# A nanobody against the small subunit of a nitrite reductase

How can a flexible loop hold on to a surface of exposed strands, where greasy side chains lie among charged ones and backbone groups compete for water? That is the problem posed by this site on the small subunit of assimilatory nitrite reductase [NAD(P)H] from Bacillales. Nothing here rests on binding measurements: every structure and outcome is a prediction.

Target sequence: MERTLSRVLIGNYSELPERLGKTVIIGDKEIAVFKLANGKIRAIENRCPHKGGVLAEGMVSGEHIFCPMHNWKINVNNGQAQAPDEGCVGTYQVEVKNNSVYVLV

Starting nanobody: QVQLVESGGSLVQPGGSLRLSCAASGRTSSLLAMGWFRQAPGKEREFVAAISLKGGITNYADSAKGRFTLSRDNTKNTVYLQMNSLKPDDTAVYYCAALPYYVEIPSSSLYKYWGQGTQVTVSS

Predicted complex (target, then binder):
């Protein structure tokens, strides 16, 4: 069984602030979108695996975010919590084309 | 398949208040966001506020924060923009817009459905 992902336009690349997460809600999926200092866009589930903190509101440092509730450090490339914390969040593919940012869902 | 109808635009004095309404009809069950944009003469359309129809998350332009409040009627497909402490710079046509998903990024190009606009004029 092959699953086809939908491309959802979420905005212009130039309008996304660096190191400041944005919340996107598509159907039942709540997604945190980040523009990193290196210009890359990453999208992960918006709720921290520990106690559901809103990751889009967390501090962005390098390729990690810190959950605002208990400072869990989450790698945005793979969604993994960093030691000593445990757990993960899902990730979403992002496409950037001609100043348009798409999330694949 | 979604129609948006704005109402409530009027002439008010500086410092006054005004409440705009936007009623959605048609296939509204697919909508997850509604919001307001405005366009002053000679300027580009700009974001004012948006609300998620799932959970009530709001986002405001800096020019609106502290003065405008966006709300919805849970039993109707209607959103309201309460505008307080109005200034001449708020003079514009205000447009309601809607989208089948919510995005915290304030871009008019994302919105699929638009109303006809309602004129707000703030004049001393």
């Amino acid at each position: 069984m092959e699953r086809t992902l939908s491309r959802v336009l979420i905005g212009n690349y130039s309008e996304l602030p660096e190191r400041l997460g944005k919340t996107v809600i598509i159907g039942d999926k709540e997604i945190a979108v980040f523009k990193l200092a290196n210009g890359k866009i990453r999208a992960i589930e918006n709720r921290c695996p520990h106690k559901g903190g809103v990751l889009a509101e967390g501090m962005v440092s390098g390729e990690h975010i810190f959950c605002p509730m208990h400072n869990w450090k989450i790698n945005v490339n793979n969604g993994q919590a960093q030691a000593p914390d445990e757990g993960c969040v899902g990730t979403y593919q992002v496409e950037v084309k001609n100043n348009s940012v798409y999330v694949l869902v | 398949q979604v129609q948006l109808v704005e109402s409530g635009g009027s002439l008010v004095q500086p410092g006054g208040s005004l409440r705009l309404s936007c009623a959605a009809s048609g296939r509204t069950s697919s909508l997850l966001a509604m919001g307001w944009f405005r366009q002053a003469p000679g300027k580009e359309r700009e974001f004012v506020a948006a609300i998620s129809l799932k959970g009530g998350i709001t986002n405001y332009a800096d020019s609106a924060k502290g003065r405008f409040t966006l709300s919805r009627d849970n039993t109707k497909n209607t959103v309201y923009l309460q505008m307080n402490s109005l200034k001449p710079d708020d003079t514009a046509v205000y447009y309601c817009a809607a989208l089948p998903y919510y995005v915290e990024i304030p871009s008019s190009s994302l919105y699929k459905y638009w109303g006809q606009g309602t004129q707000v004029t703030v004049s001393s």

Residues are numbered sequentially along each chain, without an antibody numbering scheme. The nanobody's CDR3 loop supplies most of the starting interface, lying along target residues 8 to 11 and 22 to 26. Each variant carries one nanobody mutation and is compared with the parent, the best design up to that point.

## CDR3 along the target's strands

The first mutation is serine 107 to tryptophan, at a position that only grazes target Asn12 and Glu15. The variant is a far poorer predicted binder. The model finds no convincing pose, perhaps because the large indole ring has no room here.

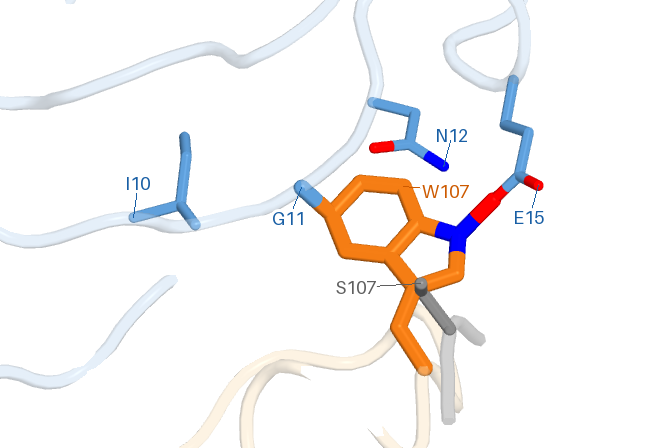
Serine 107 to tryptophan near target Asn12 and Glu15, with the old side chain gray, the new one orange and the target's residues blue. Only one of the repeated predictions is pictured each time, with dashes for its possible hydrogen bonds; the text follows the consensus of the predictions, so the two can differ.

Serine 107 to proline puts a rigid ring beside the same target residues. This variant ranks far worse and has no reliable pose. Proline removes both the hydroxyl and the backbone NH, and may also bend the loop unfavorably.

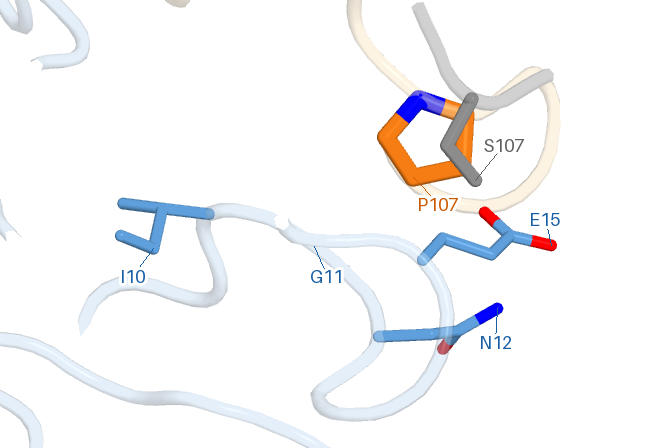
Serine 107 to proline, with target Ile10, Gly11, Asn12 and Glu15.

Valine 103 to leucine lengthens a side chain that rests against target Ile10 and Val24. By the model, the variant is much less likely to bind. No dependable pose emerges, which suggests that hydrophobicity alone is not enough here.

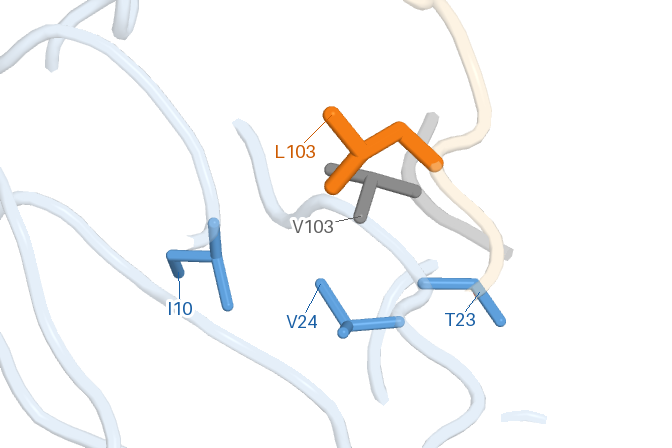
Valine 103 to leucine, with target Ile10, Thr23 and Val24.

Tyrosine 101 to serine removes a ring that lies against target Val8, Leu9 and Ile26, in a residue that also hydrogen-bonds to the Leu9 backbone. The result ranks far worse, and its placement is uncertain. Serine is probably too short to cover this nonpolar patch.

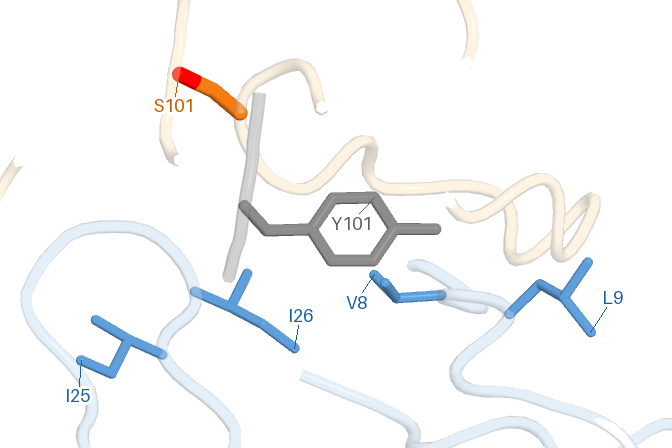
Tyrosine 101 to serine, laid onto the parent's pose, with target Val8, Leu9, Ile25 and Ile26.

## CDR1 and the neighboring stretch of CDR3

In CDR1, leucine 32 to phenylalanine enlarges a residue that sits against target Gly27. This is a poorer predicted binder. The ring touches both Ile25 and Gly27, but nanobody Lys54 loses its hydrogen bond to the Gly27 backbone. The added bulk may shift the neighboring loops.

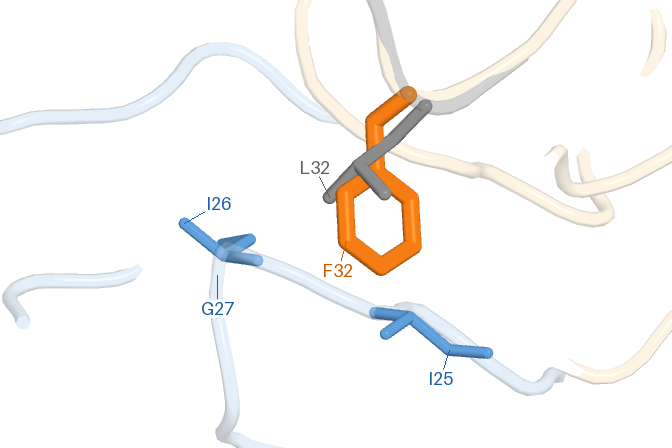
Leucine 32 to phenylalanine, with target Ile25, Ile26 and Gly27.

Tyrosine 101 to aspartate offers a charge to target Val8, Leu9 and Ile26 in place of the ring. The variant ranks far worse, and the model cannot place it with confidence. As with serine, the likely cause is lost nonpolar coverage, here compounded by the cost of stripping water from a carboxylate.

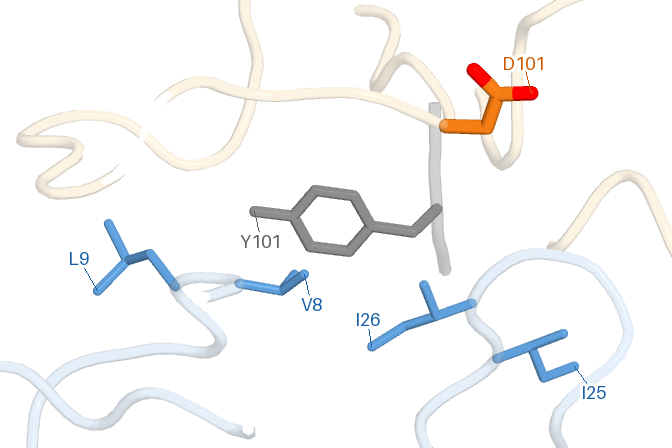
Tyrosine 101 to aspartate, laid onto the parent's pose, with target Val8, Leu9, Ile25 and Ile26.

Valine 103 to alanine shrinks the side chain facing target Ile10 and Val24. The model rates binding as much less likely and gives no trustworthy pose. A lone methyl group presumably leaves a gap.

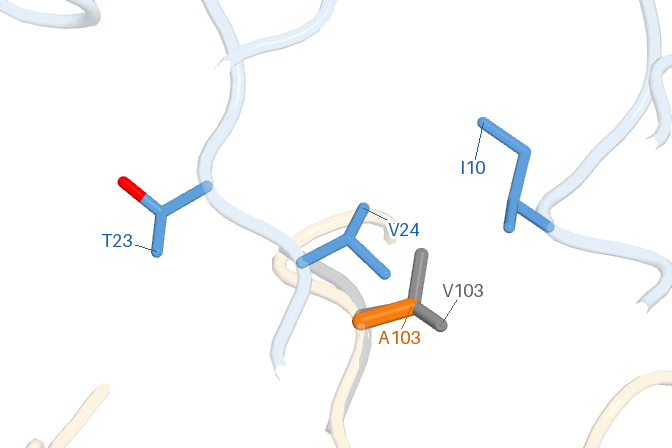
Valine 103 to alanine, with target Ile10, Thr23 and Val24.

Tyrosine 102 to phenylalanine removes the hydroxyl from a residue that lies against target Ile25 and pairs with it backbone to backbone. The variant ranks about level with the parent, which is retained. Both interactions survive, so the hydroxyl appears dispensable.

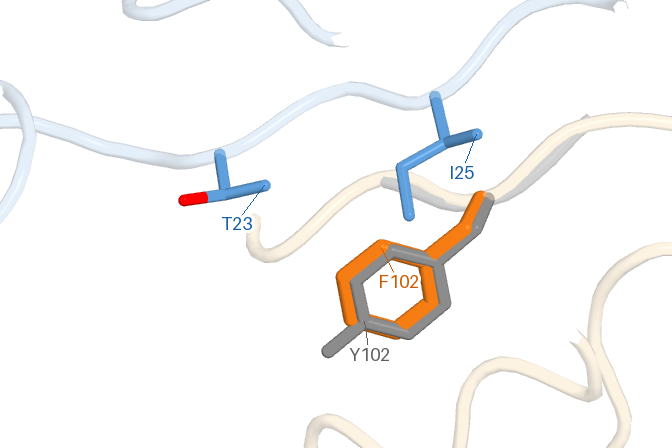
Tyrosine 102 to phenylalanine, with target Thr23 and Ile25.

Leucine 32 to isoleucine moves the branch point of the side chain next to target Gly27. This variant is a far poorer predicted binder. Ile32 meets target Ile25 instead, and the Lys54 hydrogen bond disappears. Nanobody Tyr101 also loses its packing against target Leu9, as does nanobody Leu110 against target Gly11. Bulk close to the CDR1 backbone may disturb how CDR3 sits.

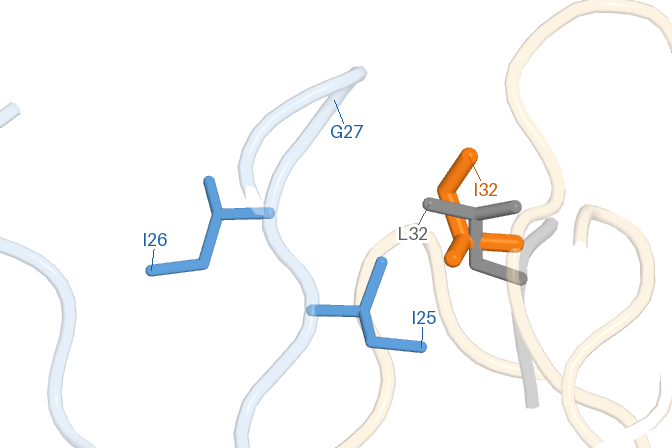
Leucine 32 to isoleucine, with target Ile25, Ile26 and Gly27.

Valine 103 to isoleucine keeps the branching and adds one carbon against target Ile10 and Val24. It ranks far worse, with no credible pose. Taken with leucine and alanine, this suggests a very narrow tolerance for size.

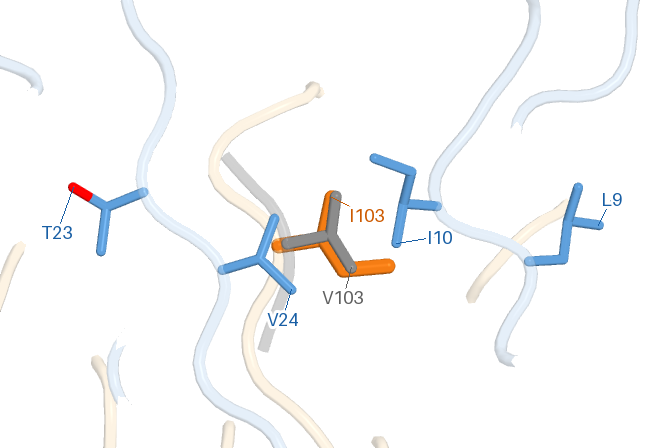
Valine 103 to isoleucine, with target Leu9, Ile10, Thr23 and Val24.

Valine 103 to threonine keeps roughly the same shape between those target residues but exchanges a methyl for a hydroxyl. By the model, it is much less likely to bind. Thr103 hydrogen-bonds to the Ile10 backbone but gives up valine's packing. Nanobody Ile105 gains contact with target Gly11, while the Lys54 hydrogen bond and the packing of Tyr101 on Leu9 are lost. The position seems to need both valine's shape and its nonpolar character.

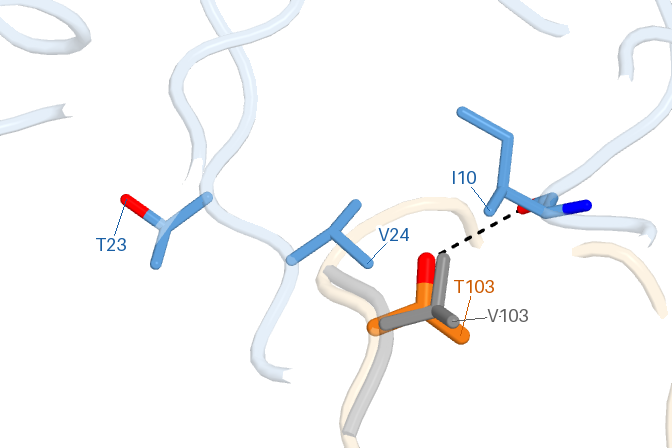
Valine 103 to threonine, with target Ile10, Thr23 and Val24.

## CDR2 and the middle of CDR3

In CDR2, isoleucine 57 to arginine replaces a residue that only brushes target Ile25. The variant is a better predicted binder and becomes the parent. Arg57 lies against target Thr23, hydrogen-bonds to it, and forms a salt bridge with the target's own Glu57. Its length and positive charge probably let it reach polar partners that isoleucine cannot use.

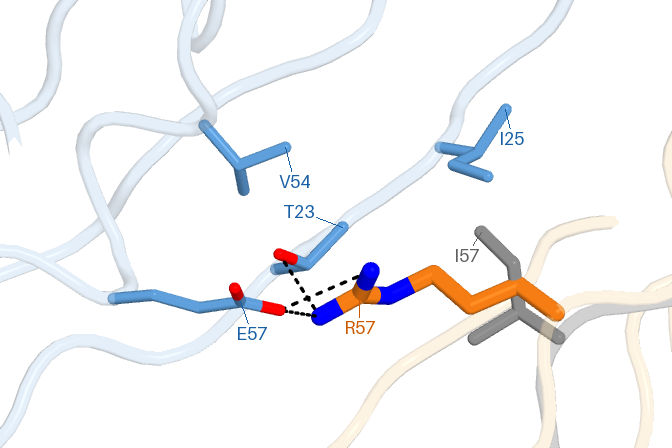
Isoleucine 57 to arginine, with target Thr23, Ile25, Val54 and Glu57.

Glutamate 104 to threonine shortens a residue that lies against target Lys22 and Thr23 and hydrogen-bonds to the Thr23 backbone through both its own backbone and its side chain. The variant ranks far worse and yields no firm pose. Threonine can still pair through its backbone in principle, so the missing reach or charge is the likelier cause.

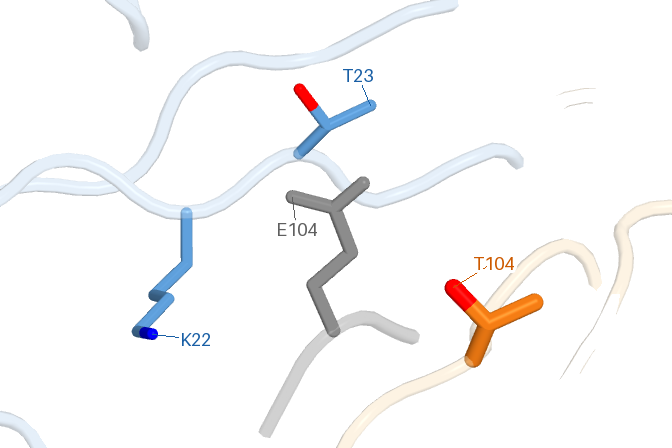
Glutamate 104 to threonine, laid onto the parent's pose, with target Lys22 and Thr23.

Isoleucine 105 to alanine trims a side chain nestled among target Ile10, Leu16 and Lys22. A far poorer predicted binder results, with no clear placement. Alanine probably cannot fill the space between the two hydrophobic residues and the lysine's hydrocarbon stem.

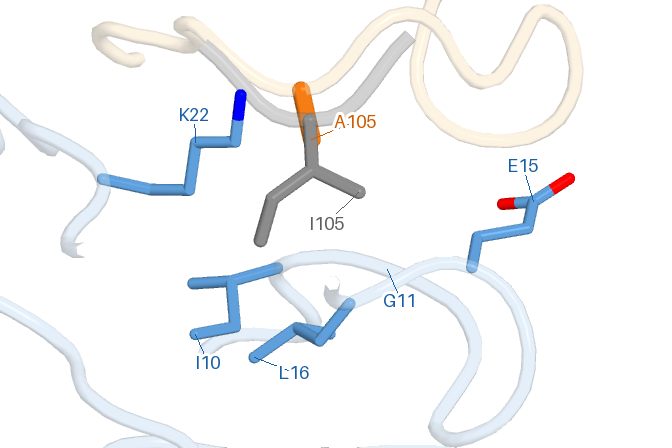
Isoleucine 105 to alanine, laid onto the parent's pose, with target Ile10, Gly11, Glu15, Leu16 and Lys22.

## CDR1 and positions across CDR3

Leucine 32 to glycine removes a side chain that, in the present parent, only skims target Ile25 and Gly27. The variant ranks better and is carried forward with Arg57. Gly32 makes no lasting contact with the target, so contacts do not explain the gain. Relief of crowding would fit the phenylalanine and isoleucine results, although those arise from an earlier parent.

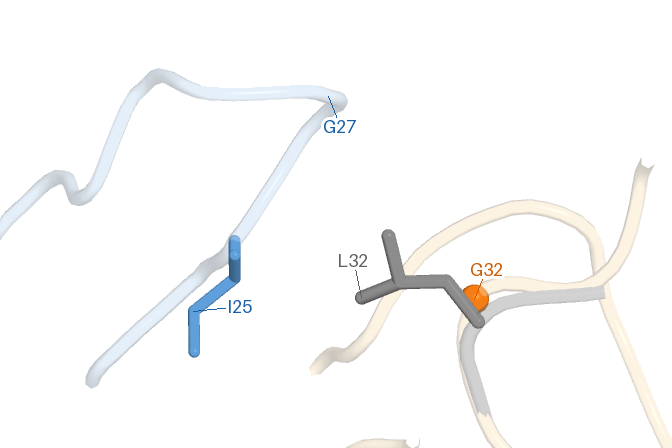
Leucine 32 to glycine, with target Ile25 and Gly27.

Glutamate 104 to valine makes the side chain against target Lys22 and Thr23 nonpolar. The model finds this variant much less likely to bind and settles on no pose. Like threonine, valine is short, branched and uncharged, so the two results cannot separate the roles of shape and charge.

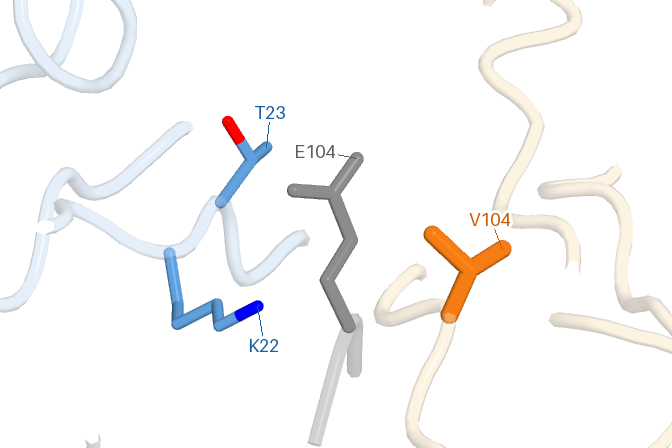
Glutamate 104 to valine, laid onto the parent's pose, with target Lys22 and Thr23.

Tyrosine 101 to proline sets a small nonpolar ring where the aromatic one meets target Val8, Leu9 and Ile26. It ranks far worse, without a dependable pose. Proline constrains the backbone, but the likely shortcoming it shares with serine and aspartate is an inability to span the patch.

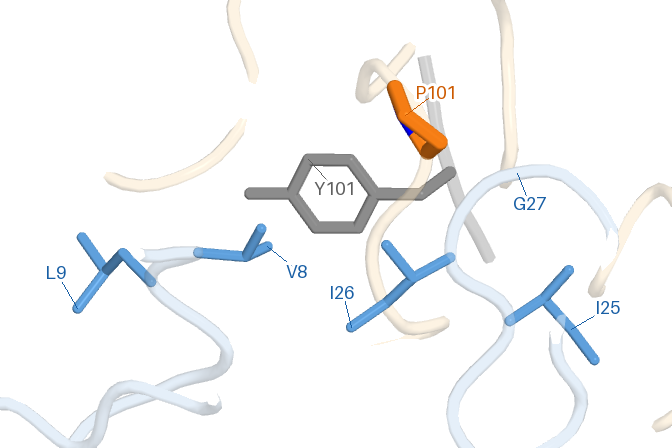
Tyrosine 101 to proline, with target Val8, Leu9, Ile25, Ile26 and Gly27.

Serine 107 to threonine adds a methyl to a residue that now just reaches target Glu15. This is a better predicted binder, and it becomes the parent. Thr107 sits against target Gly11 and Asn12 and hydrogen-bonds to the Asn12 backbone and to Glu15, while nanobody Ile105 also gains contact with Glu15. Unlike tryptophan and proline, threonine retains a small hydroxyl-bearing side chain, and its methyl may hold that hydroxyl in a useful orientation.

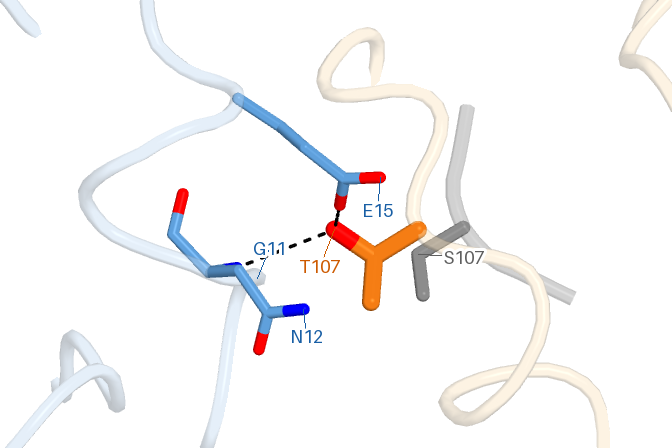
Serine 107 to threonine, with target Gly11, Asn12 and Glu15.

## The whole interface

The best design combines Gly32, Arg57 and Thr107. It ranks far better than the starting nanobody, and its interface is predicted with confidence.

Final nanobody: QVQLVESGGSLVQPGGSLRLSCAASGRTSSLGAMGWFRQAPGKEREFVAAISLKGGRTNYADSAKGRFTLSRDNTKNTVYLQMNSLKPDDTAVYYCAALPYYVEIPTSSLYKYWGQGTQVTVSS

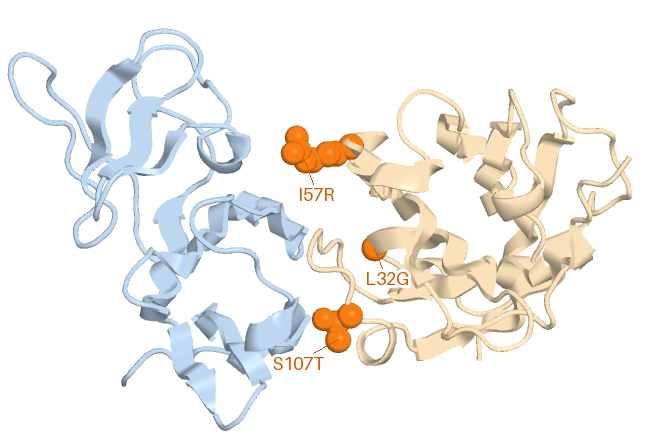
The final complex, with the target pale blue, the nanobody pale orange and the side chains that differ from the start shown as orange spheres.

The predictions favor a CDR3 that pairs its backbone with target Thr23 and Ile25 and fits the adjacent nonpolar surface closely. On the nanobody, that means tyrosine at 101 over target Val8, Leu9 and Ile26, either tyrosine or phenylalanine at 102, valine at 103, glutamate at 104 and isoleucine at 105. Leu110 also lies against target Leu9, Ile10 and Gly11, though no variant tests it.

Around this core, the model prefers polar groups that reach specific partners: arginine at 57 for target Thr23 and Glu57, and threonine at 107 for target Asn12 and Glu15. At 32 it prefers no side chain at all. It disfavors bulk at 32, tryptophan or proline at 107, smaller residues at 101 and 105, short branched ones at 104, and even modest changes of size or polarity at 103.